# Fitting an antibody to the charged and aromatic face of an AraC regulator

An aromatic side chain favors burial, while a charged one needs water or a polar partner. This site on an AraC family transcriptional regulator from Enterobacterales poses both problems at once: a phenylalanine-bearing loop lies among helices rich in acids, lysines and histidines.

Target sequence: MRRMFLRYTGKTPKEYYLDARLDLALSLLKQQGNSVGEVADTLNFFDSFHFSKAFKHKFGYAPSAVLKNTDQHPTDASPHN

Starting antibody Fv: VH: QVQLQQSGGGLVQPGGSMKIFCAASGFDLDDNAIDWVRQSPEKGLEWVAEIYFMNGTPETYYAESVKGRFTITRDDSKSRMSLQMNSLRAEDTGIYYCSGFEGFTSYWGQGTTVTVSS VL: DIQLTQTPLSLPVSLGDQASISCRSSQSLNYRNGRAFLHWYLQKPGQSPKLLIYKVSNRASGVPDRFSGSGSGTDFTLKISSVEAEDLGVYFCSQGKTDRTFGGGTKLEIK

In silico complex, binder last:
């Protein structure tokens, strides 16, 4: 199972799980009413400090940038924590 | 069994440099962060830096008090990381811990003492 | 930068006493659902810190029932219902909302 998982996904189960959690995080942040901390808690991150770093590593912008874009029509707002 | 084994440290003059190490066993670096946290009598526990791995690509983060002076590097073949500390100051004196998490299970190295004194 | 202030700095006790340690933050640690990333560590003499309580009230693996955490917003408390000799050491609170910071510590020691 682990060896087949690596061949299918190109990742260990742990890497795939983290990668999937961050994809779900992006989806949850796009929904109205979710905060960075709520998403980090729901997805079992140790805290929002570590969550935000993992998220920014994968997507290139902080989770707070998703909330700003979701809550209002995008202008030239810059990503930030 | 997860272990974070630390080595290095000692006495260094202000303005000097030092490298300290953290070796991980039983801990998968490819999905985890390793933090450096230091402890001193004046400031207590202070987050210093983090190295984070995803898909074998590391990224590093530093507290403002050490940015530009401290650098985390890794040795992928040994699951070992180092903290290179340059332009050391008296206020950098303390016990340096490496620390990691798997979910809400926390792992800490035994600590490495760095003393910056004339 | 979120500052954590612990009181008392030193807490002398007799074995079997209840102990209570306070952690106050300079700003609310709550995220919107009323939960907070506020953690407690115990550092025994000559050892590194060990996670004791995570997210206010959850005991880490292997932590006895005599430890409990509570609080919200800016005010958090760690309680030990009946102090044992192995509980002696320094307790630190920690938070990870926007930065990662630690309280100054509370030394639990025998009278």
């Amino acid at each position: 199972m682990r060896r087949m998982f690596l061949r299918y996904t190109g990742k260990t189960p742990k890497e795939y799980y983290l990668d999937a959690r961050l994809d779900l995080a992006l989806s949850l942040l796009k929904q109205q009413g979710n905060s960075v901390g709520e998403v980090a808690d729901t997805l079992n991150f140790f805290d929002s400090f570590h969550f935000s770093k993992a998220f920014k590593h994968k997507f290139g912008y902080a989770p707070s940038a998703v909330l700003k874009n979701t809550d209002q029509h995008p202008t030239d707002a810059s990503p930030h924590n | 069994q997860v272990q974070l084994q630390q080595s290095g440290g000692g006495l260094v003059q202000p303005g000097g440099s030092m490298k300290i190490f953290c070796a991980a066993s039983g801990f998968d670096l490819d999905d985890n962060a390793i933090d450096w946290v230091r402890q001193s009598p004046e400031k207590g526990l202070e987050w210093v830096a983090e190295i984070y791995f995803m898909n074998g690509t590391p990224e590093t983060y530093y507290a403002e008090s050490v940015k530009g002076r401290f650098t985390i590097t890794r040795d992928d073949s040994k699951s070992r990381m180092s903290l290179q500390m340059n332009s050391l100051r008296a206020e950098d004196t303390g016990i340096y811990y490496c620390s990691g998490f798997e979910g809400f299970t926390s792992y800490w190295g035994q600590g490495t003492t760095v003393t910056v004194s004339s | 930068d979120i500052q954590l202030t612990q009181t008392p700095l030193s807490l002398p006790v007799s074995l079997g006493d209840q102990a209570s340690i306070s952690c106050r933050s300079s700003q609310s640690l709550n995220y919107r659902n009323g939960r907070a990333f506020l953690h407690w560590y115990l550092q025994k003499p000559g050892q590194s810190p060990k996670l004791l309580i995570y997210k206010v009230s959850n005991r880490a693996s292997g932590v006895p029932d005599r430890f409990s955490g509570s609080g919200s917003g800016t005010d958090f408390t760690l309680k030990i219902s009946s102090v044992e000799a192995e509980d002696l050491g320094v307790y630190f609170c920690s938070q990870g909302k926007t930065d990662r910071t630690f309280g100054g510590g509370t030394k639990l020691e025998i009278k």

Numbering is sequential along each chain. All structures and binding outcomes here are computed, and none has been measured. Each trial is compared with the parent, the best design up to that point.

## Trial 1: heavy-chain D30→K + light-chain F37→Q

Q: Does this pair make the antibody a weaker predicted binder?

A: Yes, weaker. In the parent, heavy-chain D30 only grazes target E15, while light-chain F37 in CDR-L1 lies against target G37, A40, D41 and F46 through S48. The variant cannot be placed reliably. Losing that broad aromatic contact is a plausible cause, though neither substitution is tested alone.

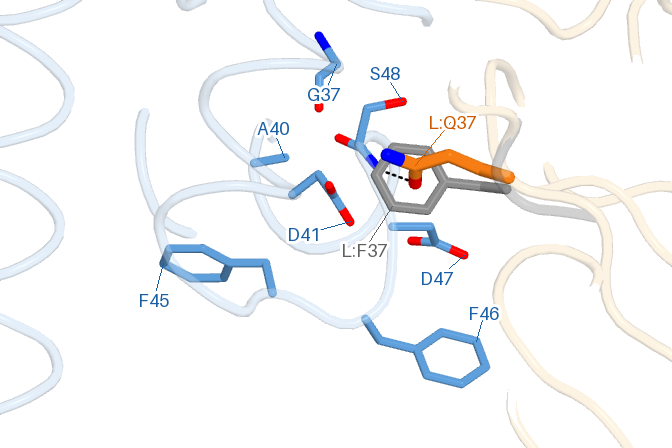
Light-chain F37→Q near target G37, D41 and F46, with the old side chain gray, the new one orange and target residues blue. Dashes in these pictures mark polar contacts in a single prediction; only those that persist from model to model count as bonds in the text.

## Trial 2: heavy-chain D31→E

Q: Good or bad for predicted binding: D31→E?

A: Neither. The longer CDR-H1 side chain keeps its contacts with target K14 and E15 and adds a hydrogen bond to T12. It still holds a negative charge near target E15, which may limit any benefit. The parent stays.

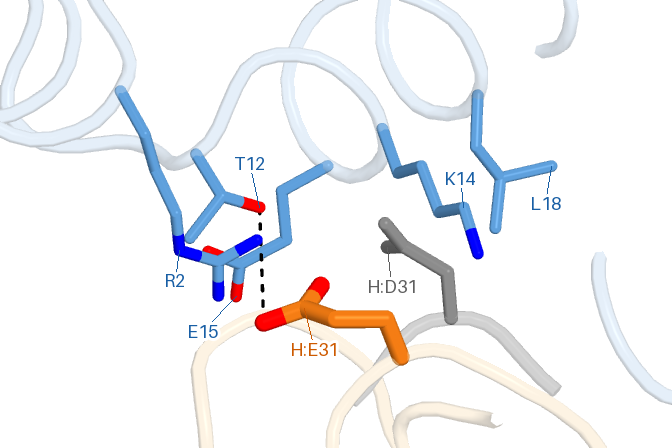
Heavy-chain D31→E beside target T12, K14 and E15.

## Trial 3: heavy-chain M54→D + F101→V

Q: Is this pair likely to hurt the interaction?

A: No, it probably stays the same. In CDR-H2, M54 touches target D19, L22, H57 and K58; aspartate keeps only H57, adding a hydrogen bond to it. In CDR-H3, valine retains target F46 but loses H50. New contacts elsewhere, including a bond from light-chain H39 to target D47, may compensate. Neither substitution is kept.

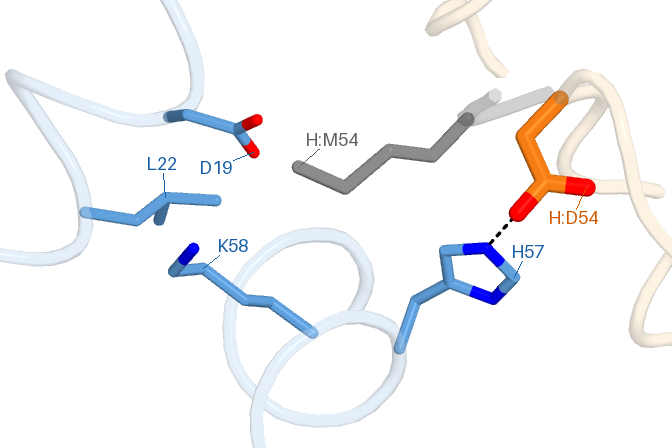
Heavy-chain M54→D with target D19, L22, H57 and K58.

## Trial 4: light-chain G96→F

Q: Predicted gain, loss or no change from G96→F?

A: Loss. This CDR-L3 glycine makes backbone-to-backbone hydrogen bonds with target S48 and F49. Phenylalanine yields no dependable model of the complex, perhaps because so close an approach leaves no room for a side chain.

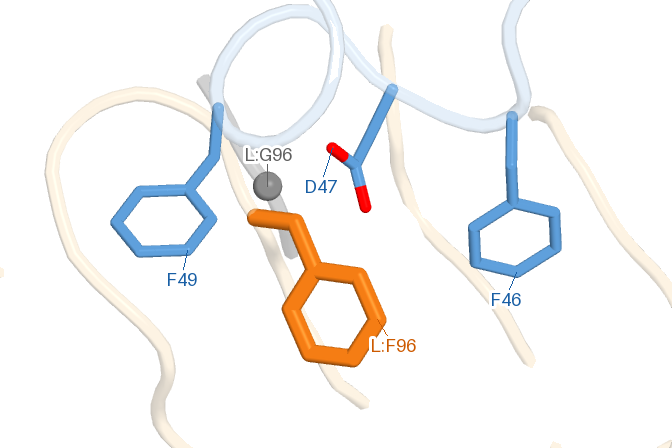
Light-chain G96→F near target F46, D47 and F49.

## Trial 5: light-chain G96→L

Q: Up, down or flat: modelled binding after G96→L?

A: Down. Leucine also leaves the binding arrangement uncertain, suggesting that the difficulty extends beyond aromatic rings.

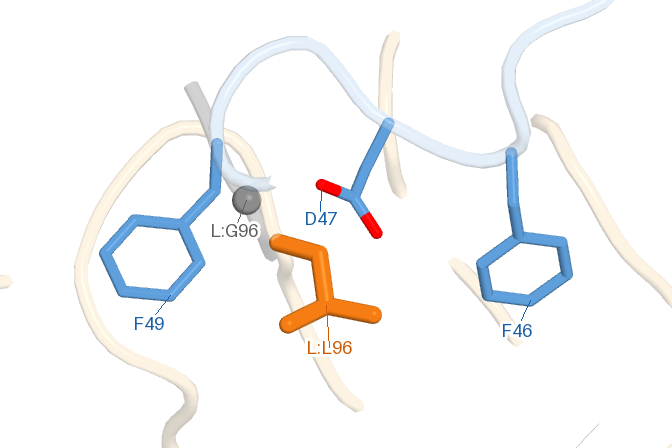
Light-chain G96→L near target F46, D47 and F49.

## Trial 6: light-chain G96→P

Q: Does G96→P damage predicted binding?

A: It does; binding suffers, and again no trustworthy placement emerges. Proline is compact, but restricts the backbone and lacks an amide hydrogen. Pairing with target S48 and F49 may need both glycine's size and its flexibility, so glycine stays.

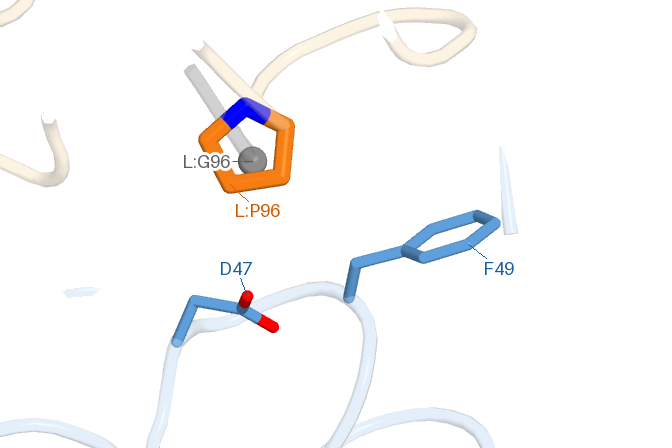
Light-chain G96→P beside target D47 and F49.

## Trial 7: heavy-chain Y52→S

Q: Does Y52→S make the antibody a weaker predicted binder?

A: No, a stronger one. The CDR-H2 tyrosine rests on target A54 and H57, whereas serine only brushes H57. The contacts do not explain the gain, though the ring may have been an awkward fit. This design becomes the parent.

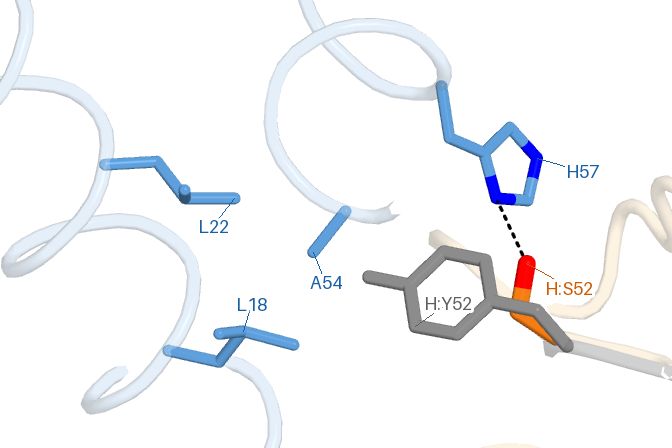
Heavy-chain Y52→S beside target A54 and H57.

## Trial 8: heavy-chain P58→S + light-chain T98→D

Q: Good or bad for predicted binding: these two substitutions?

A: Good. Before and after, heavy-chain position 58 merely skims target H57, and light-chain position 98 skims target F49. Elsewhere, heavy-chain S52 gains a backbone hydrogen bond to target H57, and heavy-chain E50 trades a bond to target H50 for contact with K53. Removing proline may let CDR-H2 settle, but credit cannot be divided. Both carry forward.

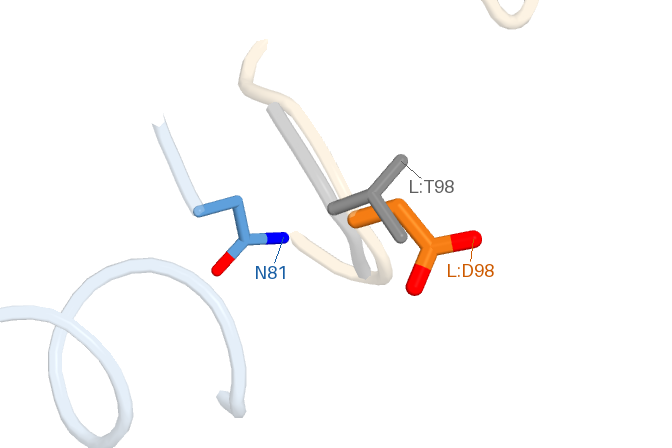
Light-chain T98→D with target N81.

## Trial 9: heavy-chain S58→H + light-chain H39→W

Q: Is this pair likely to hurt the interaction?

A: Yes, it likely hurts badly. Heavy-chain S58 has little contact, but light-chain H39 in CDR-L1 presses on target F46 and hydrogen-bonds to D47. The variant's position is unresolved. Tryptophan may crowd this spot, although the heavy-chain substitution could contribute.

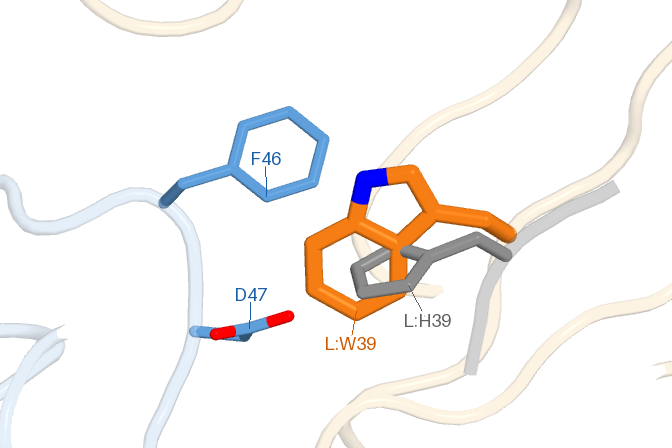
Light-chain H39→W against target F46 and D47.

## Trial 10: light-chain Y31→K + D99→E

Q: Predicted gain, loss or no change from Y31→K + D99→E?

A: A large loss. Y31 in CDR-L1 covers target G37, E38 and D41 and hydrogen-bonds to S35 and D41. Lysine finds no lasting contact despite the nearby acids. Position 99 stays peripheral to target F49, making the missing tyrosine the likelier cause.

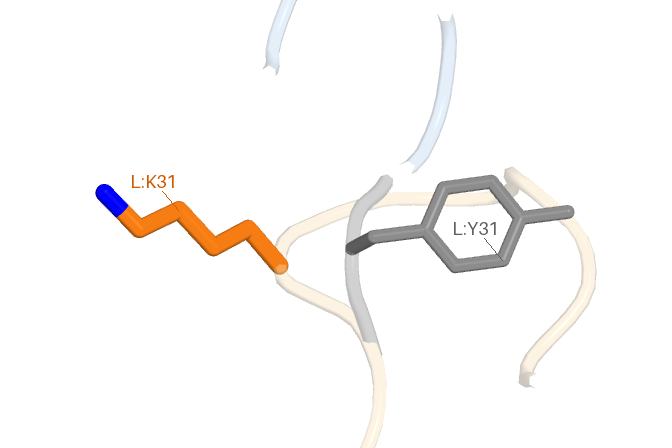
Light-chain Y31→K, with the old binder laid onto the new pose and no target residue close enough to draw.

## Trial 11: heavy-chain N32→Q + S52→Q

Q: Up, down or flat: modelled binding after N32→Q + S52→Q?

A: Flat. Position 32 in CDR-H1 loses its hydrogen bond to target K14, while Q52 still bonds to target H57 and also reaches A54. Position 52 apparently accepts a longer polar side chain, so small size alone may not explain serine's advantage over tyrosine. The parent stays.

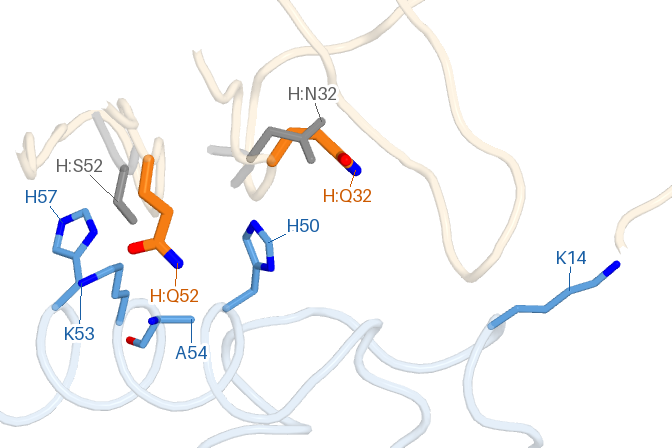
Heavy-chain N32→Q + S52→Q with target K14, A54 and H57.

## Trial 12: light-chain K97→Y

Q: Does K97→Y damage predicted binding?

A: It doesn't; binding is stable. A backbone hydrogen bond to target S48 gives way to one with F49. This CDR-L3 position seems to work through its main chain, and tyrosine is not adopted.

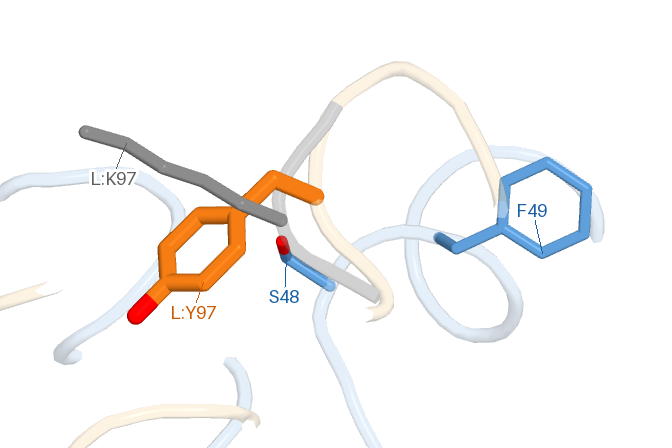
Light-chain K97→Y beside target S48 and F49.

## Trial 13: light-chain Y31→R

Q: Does Y31→R make the antibody a weaker predicted binder?

A: Yes, much weaker. Arginine contacts target G37 and forms a salt bridge with D41, but gives up tyrosine's contacts with S35 and E38. Meanwhile, light-chain R35 loses its own bridge to target D41. The new charge appears to displace an existing interaction without replacing what the ring provides.

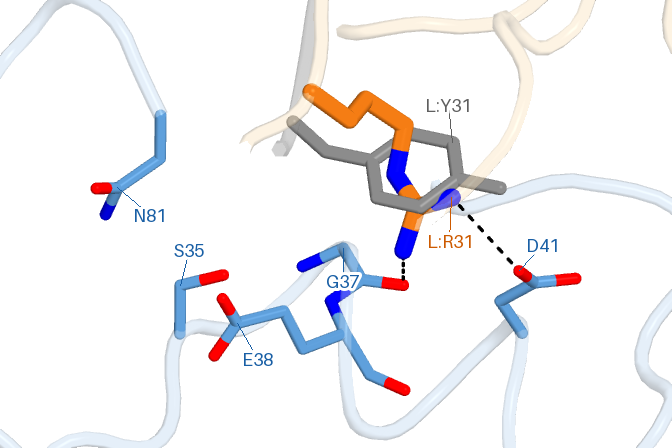
Light-chain Y31→R with target S35, G37, E38 and D41.

## Trial 14: light-chain Y31→A + G96→P

Q: Good or bad for predicted binding: Y31→A + G96→P?

A: Very bad. No convincing complex emerges. Alanine removes the ring and hydroxyl that engage target G37 and D41, while proline, already unfavorable alone, alters the backbone facing target S48 and F49. Alanine's share is unknown.

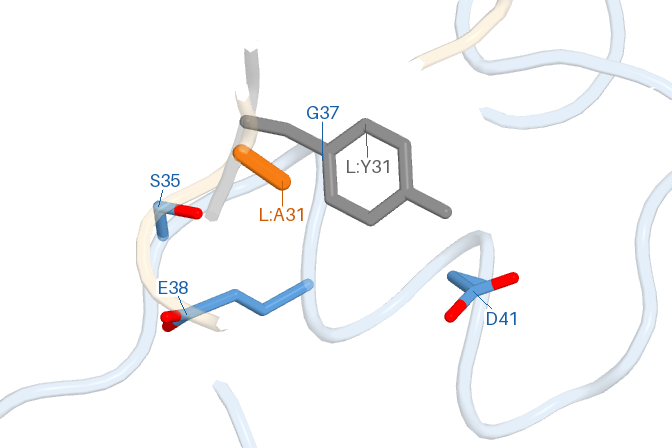
Light-chain Y31→A near target G37, E38 and D41.

## Trial 15: heavy-chain G103→P + light-chain Y54→E

Q: Is this pair likely to hurt the interaction?

A: Yes, it likely does. Both original residues sit at the fringe of target F46. Proline in CDR-H3 now touches target N44, but neighboring heavy-chain F104 loses that contact. The framework glutamate meets target F46, a poor partner for a charge. Either could be responsible.

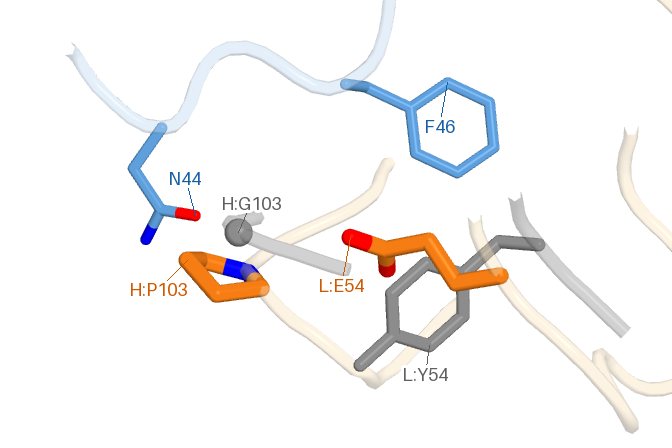
Heavy-chain G103→P + light-chain Y54→E around target N44 and F46.

## Trial 16: heavy-chain M54→L + F101→L

Q: Predicted gain, loss or no change from M54→L + F101→L?

A: Gain. L54 keeps target L18, L22, H57 and K58, losing A54, while L101 keeps target F46 and H50. Heavy-chain N55 and Y61 gain hydrogen bonds to target D19 and the H57 backbone, respectively. Leucines may preserve hydrophobic cover that the aspartate and valine pair gave up, while letting neighbors settle. Their effects are not separated, and both join the parent.

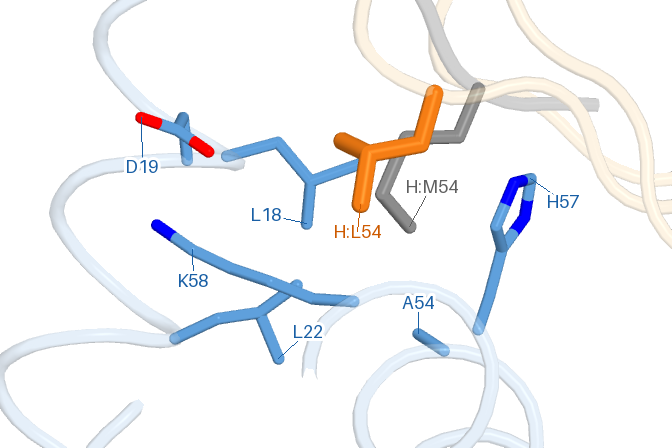
Heavy-chain M54→L among target L18, L22, H57 and K58.

## Trial 17: light-chain Y31→K + D98→V

Q: Up, down or flat: modelled binding after Y31→K + D98→V?

A: Down. Tyrosine's packing on target G37 and hydrogen bond to D41 disappear, leaving lysine just within reach of S35. Valine picks up H80 in the target's tail, apparently too little to compensate. The parent stays.

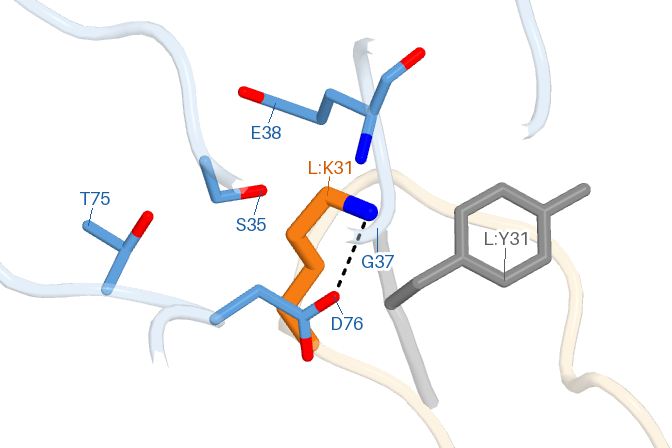
Light-chain Y31→K near target S35, G37 and E38, with the old binder laid onto the new pose.

## Trial 18: heavy-chain D28→L + light-chain K97→R

Q: Does this pair damage predicted binding?

A: It doesn't; binding is stable. Heavy-chain position 28 in CDR-H1 loses a marginal contact with target K14. Light-chain R97 makes a backbone hydrogen bond to target S48, again suggesting that its side chain matters little. Neither is kept.

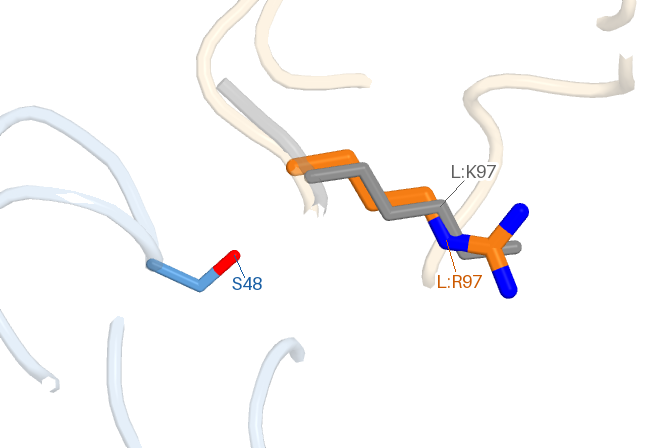
Light-chain K97→R beside target S48.

## What this target wants

The best design comes from trial 16 and carries heavy-chain Y52→S + M54→L + P58→S + F101→L with light-chain T98→D. Its interface is confidently modelled, and its predicted binding is far better than the starting antibody's.

Final sequence: VH: QVQLQQSGGGLVQPGGSMKIFCAASGFDLDDNAIDWVRQSPEKGLEWVAEISFLNGTSETYYAESVKGRFTITRDDSKSRMSLQMNSLRAEDTGIYYCSGLEGFTSYWGQGTTVTVSS VL: DIQLTQTPLSLPVSLGDQASISCRSSQSLNYRNGRAFLHWYLQKPGQSPKLLIYKVSNRASGVPDRFSGSGSGTDFTLKISSVEAEDLGVYFCSQGKDDRTFGGGTKLEIK

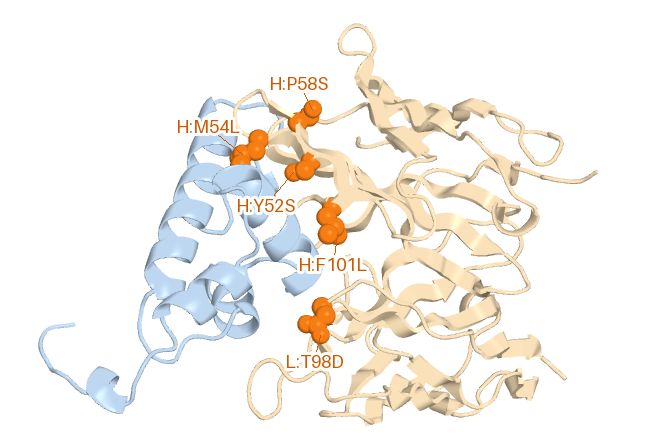
The final complex, with the target pale blue, the binder pale orange and side chains that differ from the start as orange spheres.

The predictions favor light-chain tyrosine at 31 against target G37 and D41, and glycine at 96 for backbone pairing with target S48 and F49. Light-chain F37 and H39 also look worth preserving, though each was changed only in a pair. Light-chain R35 and K55 form salt bridges with target D41, and heavy-chain F104 covers target N44 through F46; these three were never varied.

On the heavy chain, the models favor a polar residue at 52 facing target H57, and leucines together at 54 and 101 against target L18/L22 and F46/H50, respectively. Heavy-chain S58 with light-chain D98 also helps, seemingly indirectly, while heavy-chain 31 and light-chain 97 tolerate the replacements tried.

The predictions argue against bulk or proline at light-chain 96, and against trading light-chain Y31 for a positive charge simply because the target is acidic there.